Q: The target is a bacterial ParE-like toxin domain-containing protein from a type II toxin-antitoxin system.

Target sequence: MKIFQMMRFKNYAKKLPRHFQQVVLDAVEDIMANPDAGELKKGDLAGFRVHKFTMGRQLILMAYKVENDSLVLYQAGPHENFYKNLKRYLKEIGG

Starting nanobody binder, numbered sequentially along the chain: EVQLVESGGGVVQPGGSLRLSCVASRIPFFLSQMAWYRQTPGNQRDWLATIDLVGSTNYADSVKGRFTVSRDNAKNTVYLQMNSLRPEDTALYYCRDETDDYWGQGTLVTVSS

Structure prediction before any mutation:
Amino acid sequence: MKIFQMMRFKNYAKKLPRHFQQVVLDAVEDIMANPDAGELKKGDLAGFRVHKFTMGRQLILMAYKVENDSLVLYQAGPHENFYKNLKRYLKEIGG
Amino acid sequence: EVQLVESGGGVVQPGGSLRLSCVASRIPFFLSQMAWYRQTPGNQRDWLATIDLVGSTNYADSVKGRFTVSRDNAKNTVYLQMNSLRPEDTALYYCRDETDDYWGQGTLVTVSS
């Protein structure tokens, strides 16, 4: 399975302290092992799945799609405002 | 400025081994898919091996079983362990950041008696 990264995901991940960078990589590996386990979204977010994991003491969400045997990573961040931020991002890149 | 710097090339006898290194600077290396290519004079660069951000590897048939790609994110370094070298492995070897499309300058490997 090939992995693609949208810019918002990359910008979030690259700003993390090194030990949290590994937590994000572990989460990506978990998604690759079971891509269908993330919560499938509907409505404005149709086609997205969301994987949840803990980083430090905080719950982090990761939004992704699986398309043609490829994993596309869109956004990671805390649960607060996650979906609002994701919908805004999708409008920005969709034009 | 992004830099990928290969090292470890040299002259080795057939059947010998070499380990190439590629040190990356000014990229978010832990997010990068990294690859090794090689080039002989007058030819295009040939893909050899890829290692993705979670450590999954893939190899060209011509090197499968002889070459091993690995990474050390703490050192921003990708490696190519080359075993059972043959004269046809003589080439200029490049590392590439496939995520952001950067190339190194290359390191020369010569397999010769």
């Amino acid at each position: 399975m090939k992995i693609f990264q949208m810019m918002r995901f990359k910008n979030y991940a690259k700003k993390l302290p090194r030990h949290f960078q590994q937590v994000v990589l572990d989460a990506v590996e978990d998604i690759m092992a079971n891509p269908d386990a993330g919560e499938l979204k509907k409505g404005d977010l149709a086609g997205f799945r969301v994987h949840k994991f803990t980083m430090g003491r905080q719950l982090i969400l990761m939004a992704y799609k699986v398309e043609n045997d490829s994993l596309v990573l869109y956004q990671a961040g805390p649960h607060e405002n996650f979906y609002k931020n994701l919908k805004r991002y999708l409008k920005e890149i969709g034009g | 400025e992004v830099q990928l710097v290969e090292s470890g090339g040299g002259v080795v006898q057939p059947g010998g081994s070499l380990r190439l290194s590629c040190v990356a600077s000014r990229i978010p290396f832990f997010l990068s898919q990294m690859a090794w290519y090689r080039q002989t004079p007058g030819n295009q660069r040939d893909w050899l091996a890829t290692i993705d951000l979670v450590g999954s590897t893939n190899y060209a048939d011509s090197v499968k079983g002889r070459f091993t790609v690995s990474r050390d994110n703490a050192k921003n370094t990708v490696y190519l362990q080359m075993n059972s070298l043959r004269p046809e492995d003589t080439a200029l070897y490049y590392c590439r950041d496939e995520t952001d499309d950067y190339w190194g300058q290359g390191t020369l490997v010569t397999v010769s008696s």

A: Every structure and outcome here is a computed prediction, and none rests on a measured affinity.

Q: Binder L31, in CDR1, makes a backbone hydrogen bond to target Q5 and packs against Q5, K10 and A13. How should L31I rank against the starting template?

A: About level in predicted binding. Isoleucine keeps the same contacts, while target K14 trades binder F30 for P28 as a partner. A hydrophobic side chain of equal size seems to do the same job. The template stays as it is.

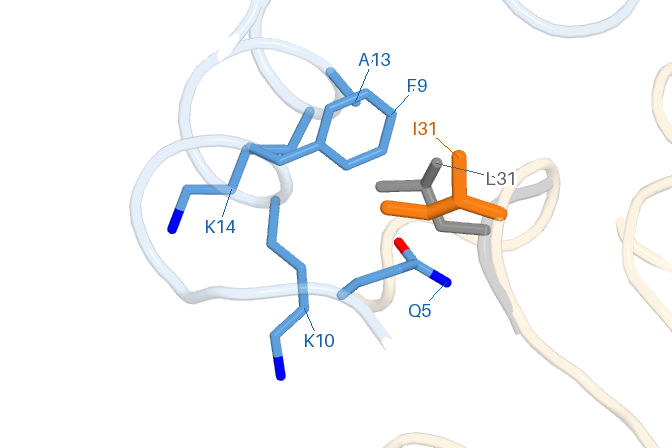
L31I beside target Q5, K10 and A13, with the old side chain gray, the new one orange and target residues blue. In every panel, a dashed line is a polar contact in that particular model; the description keeps to bonds found in a majority of the models.

Q: Binder D100, in CDR3, forms a salt bridge with target K10. Does D100P improve affinity?

A: No, predicted affinity drops sharply, and the binder has no reliable placement. Proline removes the negative charge and restricts the loop backbone, and either could be responsible.

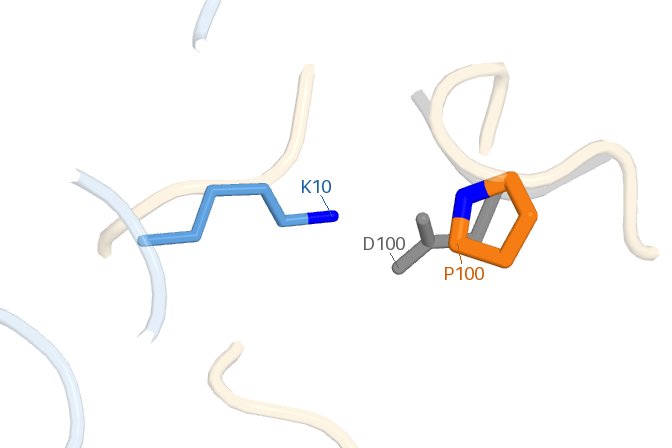
D100P laid onto the earlier design's pose, near target K10.

Q: Next door, binder T99 only grazes target Q5 and K10. Weaker or stronger with T99G?

A: Weaker, by prediction, with an uncertain pose. So light a contact hardly explains the loss, but glycine may leave CDR3 too flexible.

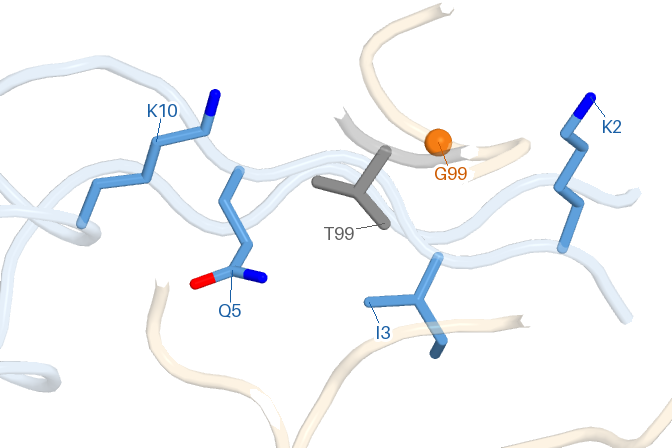
T99G with target K2, I3, Q5 and K10.

Q: Binder L53, in CDR2, rests against target I3 and L25. Is L53V an upgrade?

A: No, a predicted downgrade, and the complex has no convincing arrangement. Valine is still hydrophobic, but it is a carbon shorter and may not reach both partners.

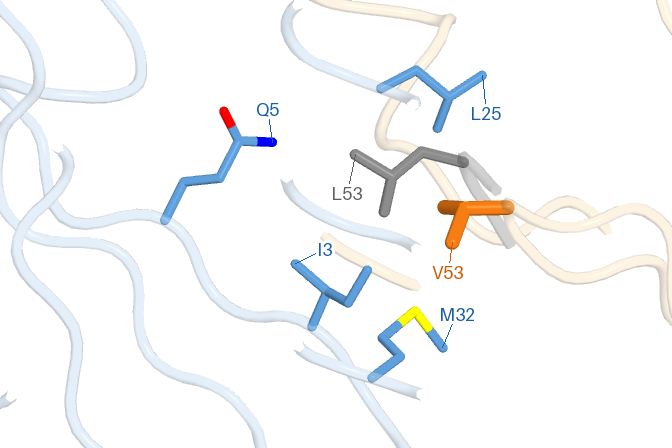
L53V with target I3, Q5, L25 and M32.

Q: Binder V54, also in CDR2, packs against V28 and E29 on a target helix. Where does V54I rank?

A: Above the template in predicted binding. Isoleucine keeps both contacts and adds target M32, one helical turn along. The extra carbon probably covers more hydrophobic surface while preserving the branched shape. V54I joins the template.

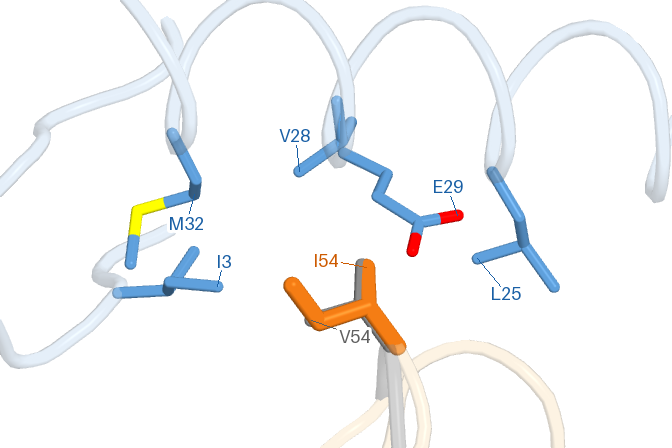
V54I with target V28, E29 and M32.

Q: Back at binder L31, which touches target Q5, K10 and A13, does L31M raise affinity?

A: No, modelled affinity falls a long way. Methionine keeps the backbone hydrogen bond and packing with Q5, but leaves K10 and A13 for target F9. Since isoleucine is tolerated, the site seems to prefer a compact, branched side chain to a longer, flexible one.

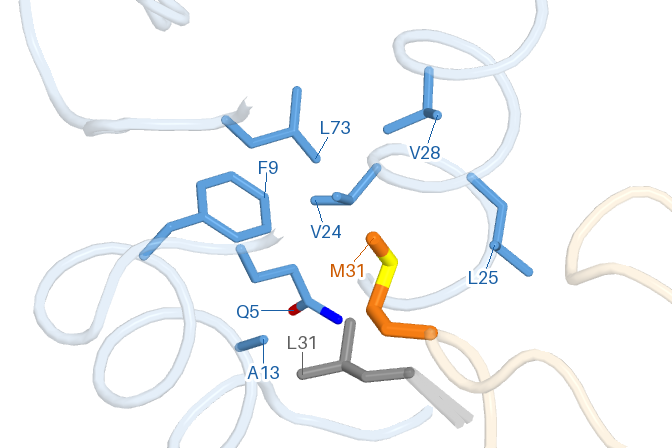
L31M with target Q5, F9 and A13.

Q: Binder F30, in CDR1, lies against target A13, K14, Q21 and L25. Is binding weaker or stronger with F30R?

A: Much weaker, as predicted. Arginine still touches L25 and hydrogen-bonds to target Q22, but it puts a positive charge near target R18. Binder N73 loses its backbone hydrogen bond to R18, and binder L31 leaves K10. New packing by binder P28 and L31 does not make up the difference, and charge repulsion is a likely cause.

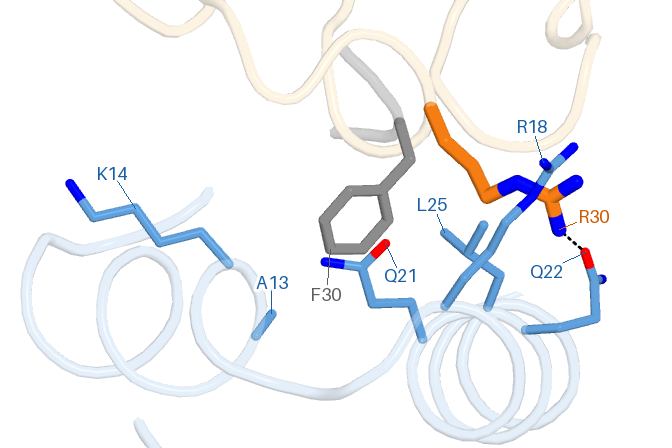
F30R with target R18, Q21, Q22 and L25.

Q: Is L53Y an upgrade on the binder leucine that touches target I3 and L25?

A: No, a large predicted downgrade, with no dependable pose. Tyrosine may be too bulky or too polar here. With valine also losing ground, the site appears to need a particular fit as well as hydrophobicity.

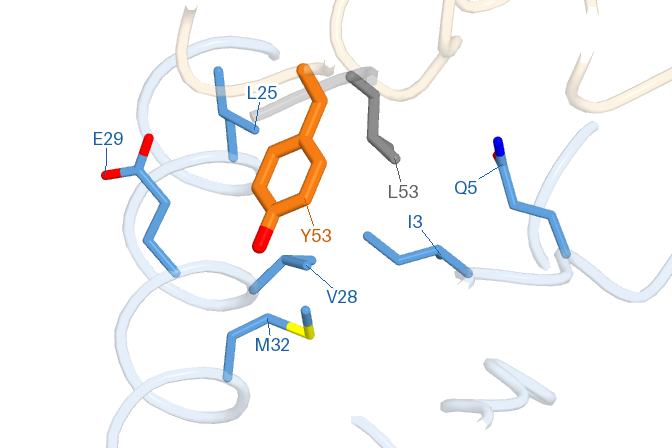
L53Y with target I3, L25, V28 and M32.

Q: Binder P28, in CDR1, just brushes target K14. How does P28L compare with the template?

A: It ranks far below in predicted binding, and its placement is unclear. The faint contact says little about why. Proline's ring restrains the backbone, so it may be holding CDR1 in a shape that leucine cannot maintain.

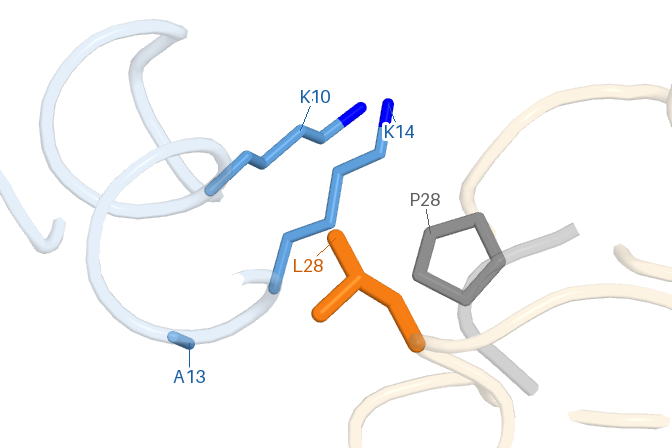
P28L with target K10, A13 and K14.

Q: Binder I54 now touches target V28, E29 and M32. Does I54R improve affinity?

A: No, computed affinity drops steeply. Arginine packs against E29 and hydrogen-bonds to its backbone, but forms no salt bridge and gives up V28 and M32. The pose shifts: binder P28 settles against target K10, A13 and K14, while binder L31 loses K10 and its hydrogen bond to Q5, and F30 loses K14. Despite the nearby acid, this patch seems to reward hydrophobic packing.

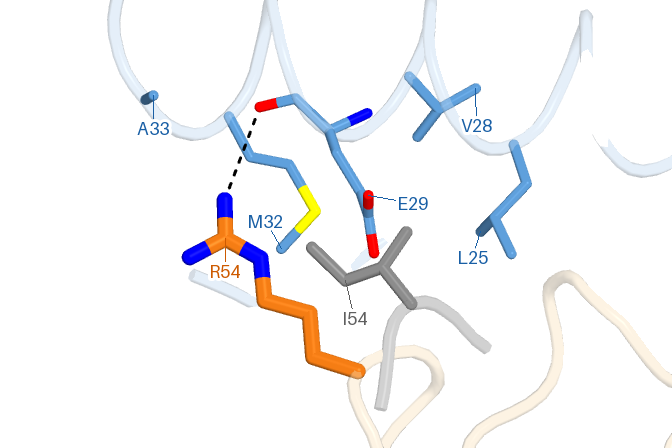
I54R with target V28, E29 and M32.

Q: Weaker or stronger with F30P, which replaces the binder ring lying against target A13, K14, Q21 and L25?

A: Much stronger, by prediction. Proline touches target R18 and Q21, and its neighbours rearrange. Binder P28 gains K14 and L31 gains Q21 and V24, although L31 loses K10 and binder I54 loses V28. A small, uncharged ring may stiffen CDR1 and let it sit closer to the target helices, without the repulsion suspected for arginine. The template now carries F30P+V54I.

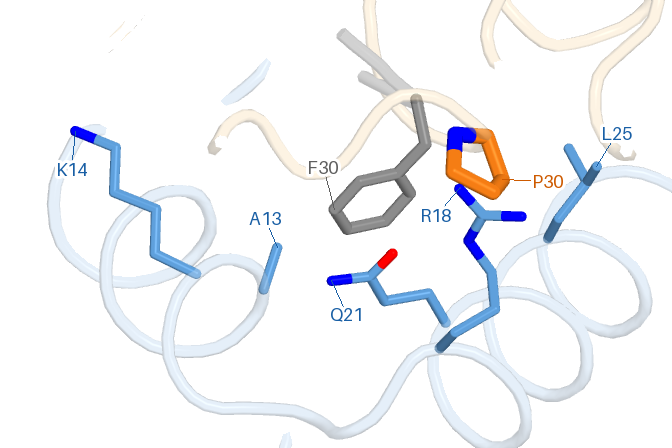
F30P with target A13, K14, R18, Q21 and L25.

Q: Binder L53 still contacts target I3 and L25. Is L53G an upgrade?

A: No, a large downgrade in the predictions, with no trustworthy pose. Glycine removes the side chain that links a target strand to a helix. Together with valine and tyrosine, this suggests that leucine's size and shape suit the gap.

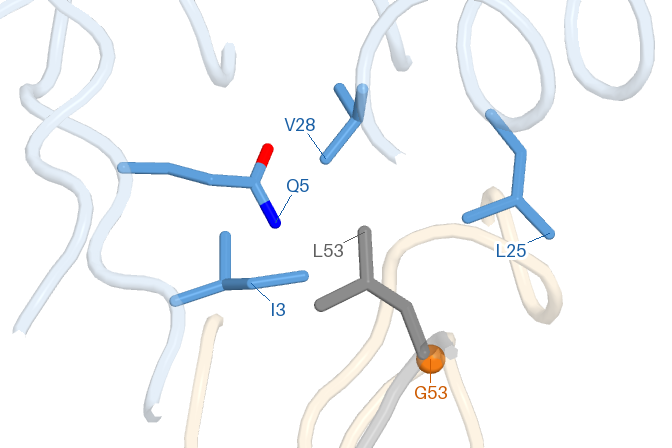
L53G with target I3, Q5, L25 and V28.

Q: In this template, binder P28 packs against target A13 and K14. Where does P28V rank?

A: Far below the template in predicted binding, and the pose is in doubt. Valine is close to proline in size, so bulk alone is an unlikely explanation. As with leucine, the lost backbone restraint may be what matters.

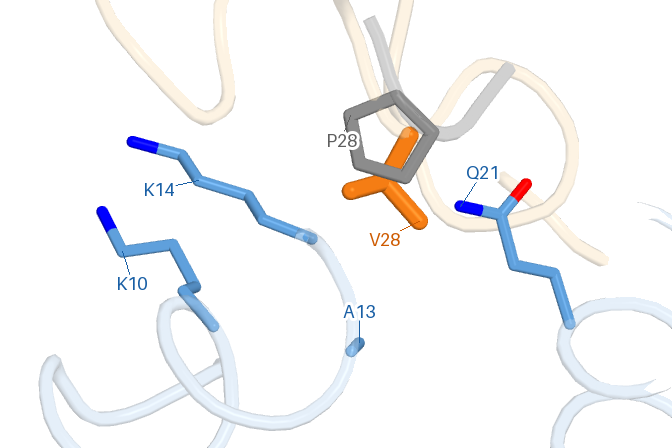
P28V with target K10, A13, K14 and Q21.

Q: Binder D52, in CDR2, makes only glancing contact with target I3. Does D52A improve affinity?

A: No, predicted affinity drops heavily. Alanine has no consistent contact with the target, but that small change does not account for the result. Aspartate might support the loop that presents binder L53 and I54.

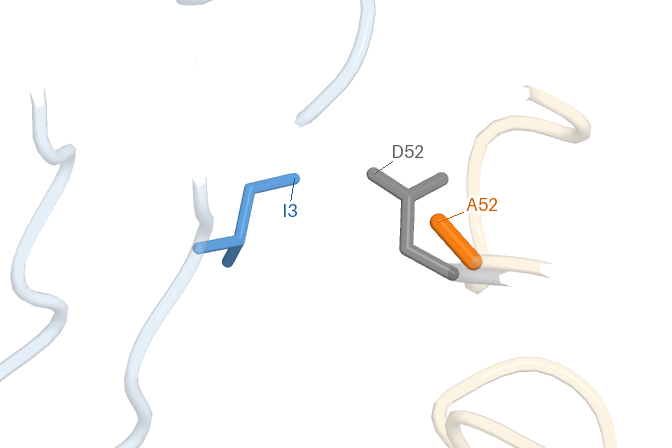
D52A with target I3.

Q: Binder T99 now packs against target K10 and forms a backbone hydrogen bond with it. Weaker or stronger with T99S?

A: Much weaker, in the model. Serine keeps the hydrogen bond but loses the packing. It lacks only threonine's methyl group, which may both touch the lysine and help set the loop's shape.

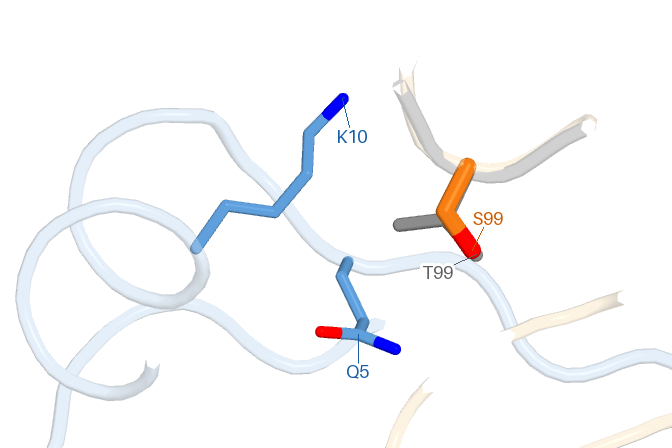
T99S with target Q5 and K10.

Q: Is T99D an upgrade on that same binder threonine and its two interactions with target K10?

A: No, a large predicted downgrade. Aspartate scarcely reaches target Q5 and K10, losing both the hydrogen bond and the packing, and no salt bridge replaces them. Binder Q33 gains a hydrogen bond to the backbone of target I3, which does not compensate. An opposite charge probably helps little without the geometry to pair up.

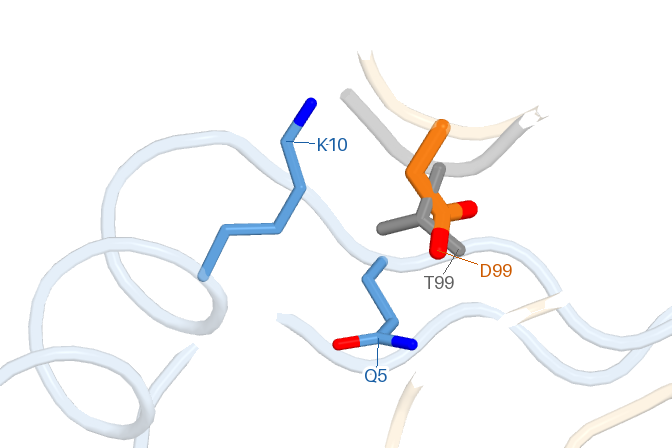
T99D with target Q5 and K10.

Q: And how does T99H rank, again replacing the binder threonine against target K10?

A: Far below the template in predicted binding. Histidine keeps the hydrogen bond and the packing with K10 and adds target Q5, so the contacts do not explain the drop. Taken with glycine, serine and aspartate, it hints that threonine's small, branched shape matters to CDR3 itself.

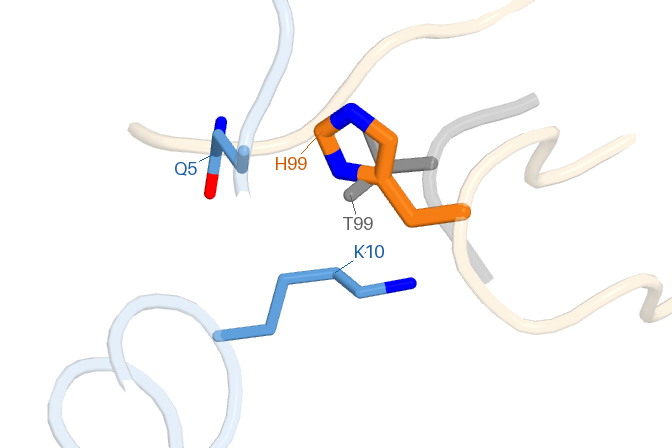
T99H with target Q5 and K10.

Q: Which design comes out best overall?

A: The one carrying F30P+V54I, which has a confidently modelled interface and is predicted to bind far better than the start.

Final sequence: EVQLVESGGGVVQPGGSLRLSCVASRIPFPLSQMAWYRQTPGNQRDWLATIDLIGSTNYADSVKGRFTVSRDNAKNTVYLQMNSLRPEDTALYYCRDETDDYWGQGTLVTVSS

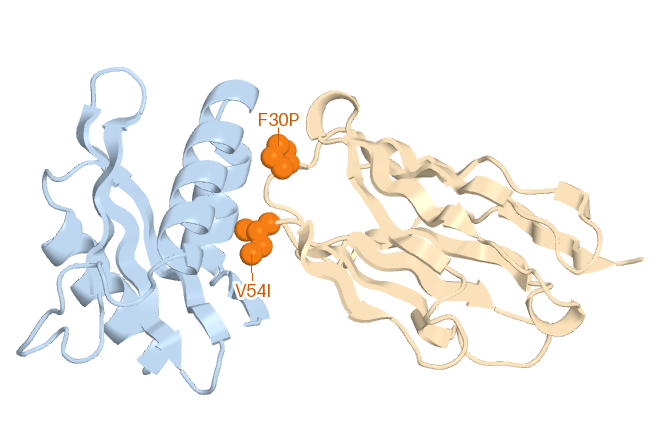
The whole final complex, with the target pale blue, the binder pale orange and the side chains that differ from the start as orange spheres.

Q: What does this target want from a binder?

A: The predictions favor a compact, probably rigid CDR1, with binder P28 against target A13 and K14, and P30 against R18 and Q21. Binder L31 makes a backbone hydrogen bond to target Q5 and packs against A13, Q21, V24 and L25. Isoleucine does about as well there, though it is tested only in the starting design.

In CDR2, they favor medium-sized hydrophobic side chains: leucine at 53 for target I3 and L25, and isoleucine at 54 for I3, E29 and M32. Binder D52 is worth keeping despite its slight contact.

In CDR3, they favor threonine at 99 against target K10 and aspartate at 100, whose salt bridge is with target K14 in the final design. Binder framework residues N73 and N76 hydrogen-bond to target R18, but no variant tests them.

The predictions argue against arginine at binder positions 30 and 54, methionine at 31, a smaller or aromatic residue at 53, and proline at 100. They also caution against replacing P28, D52 or T99, where even a lightly touching residue may be shaping its loop.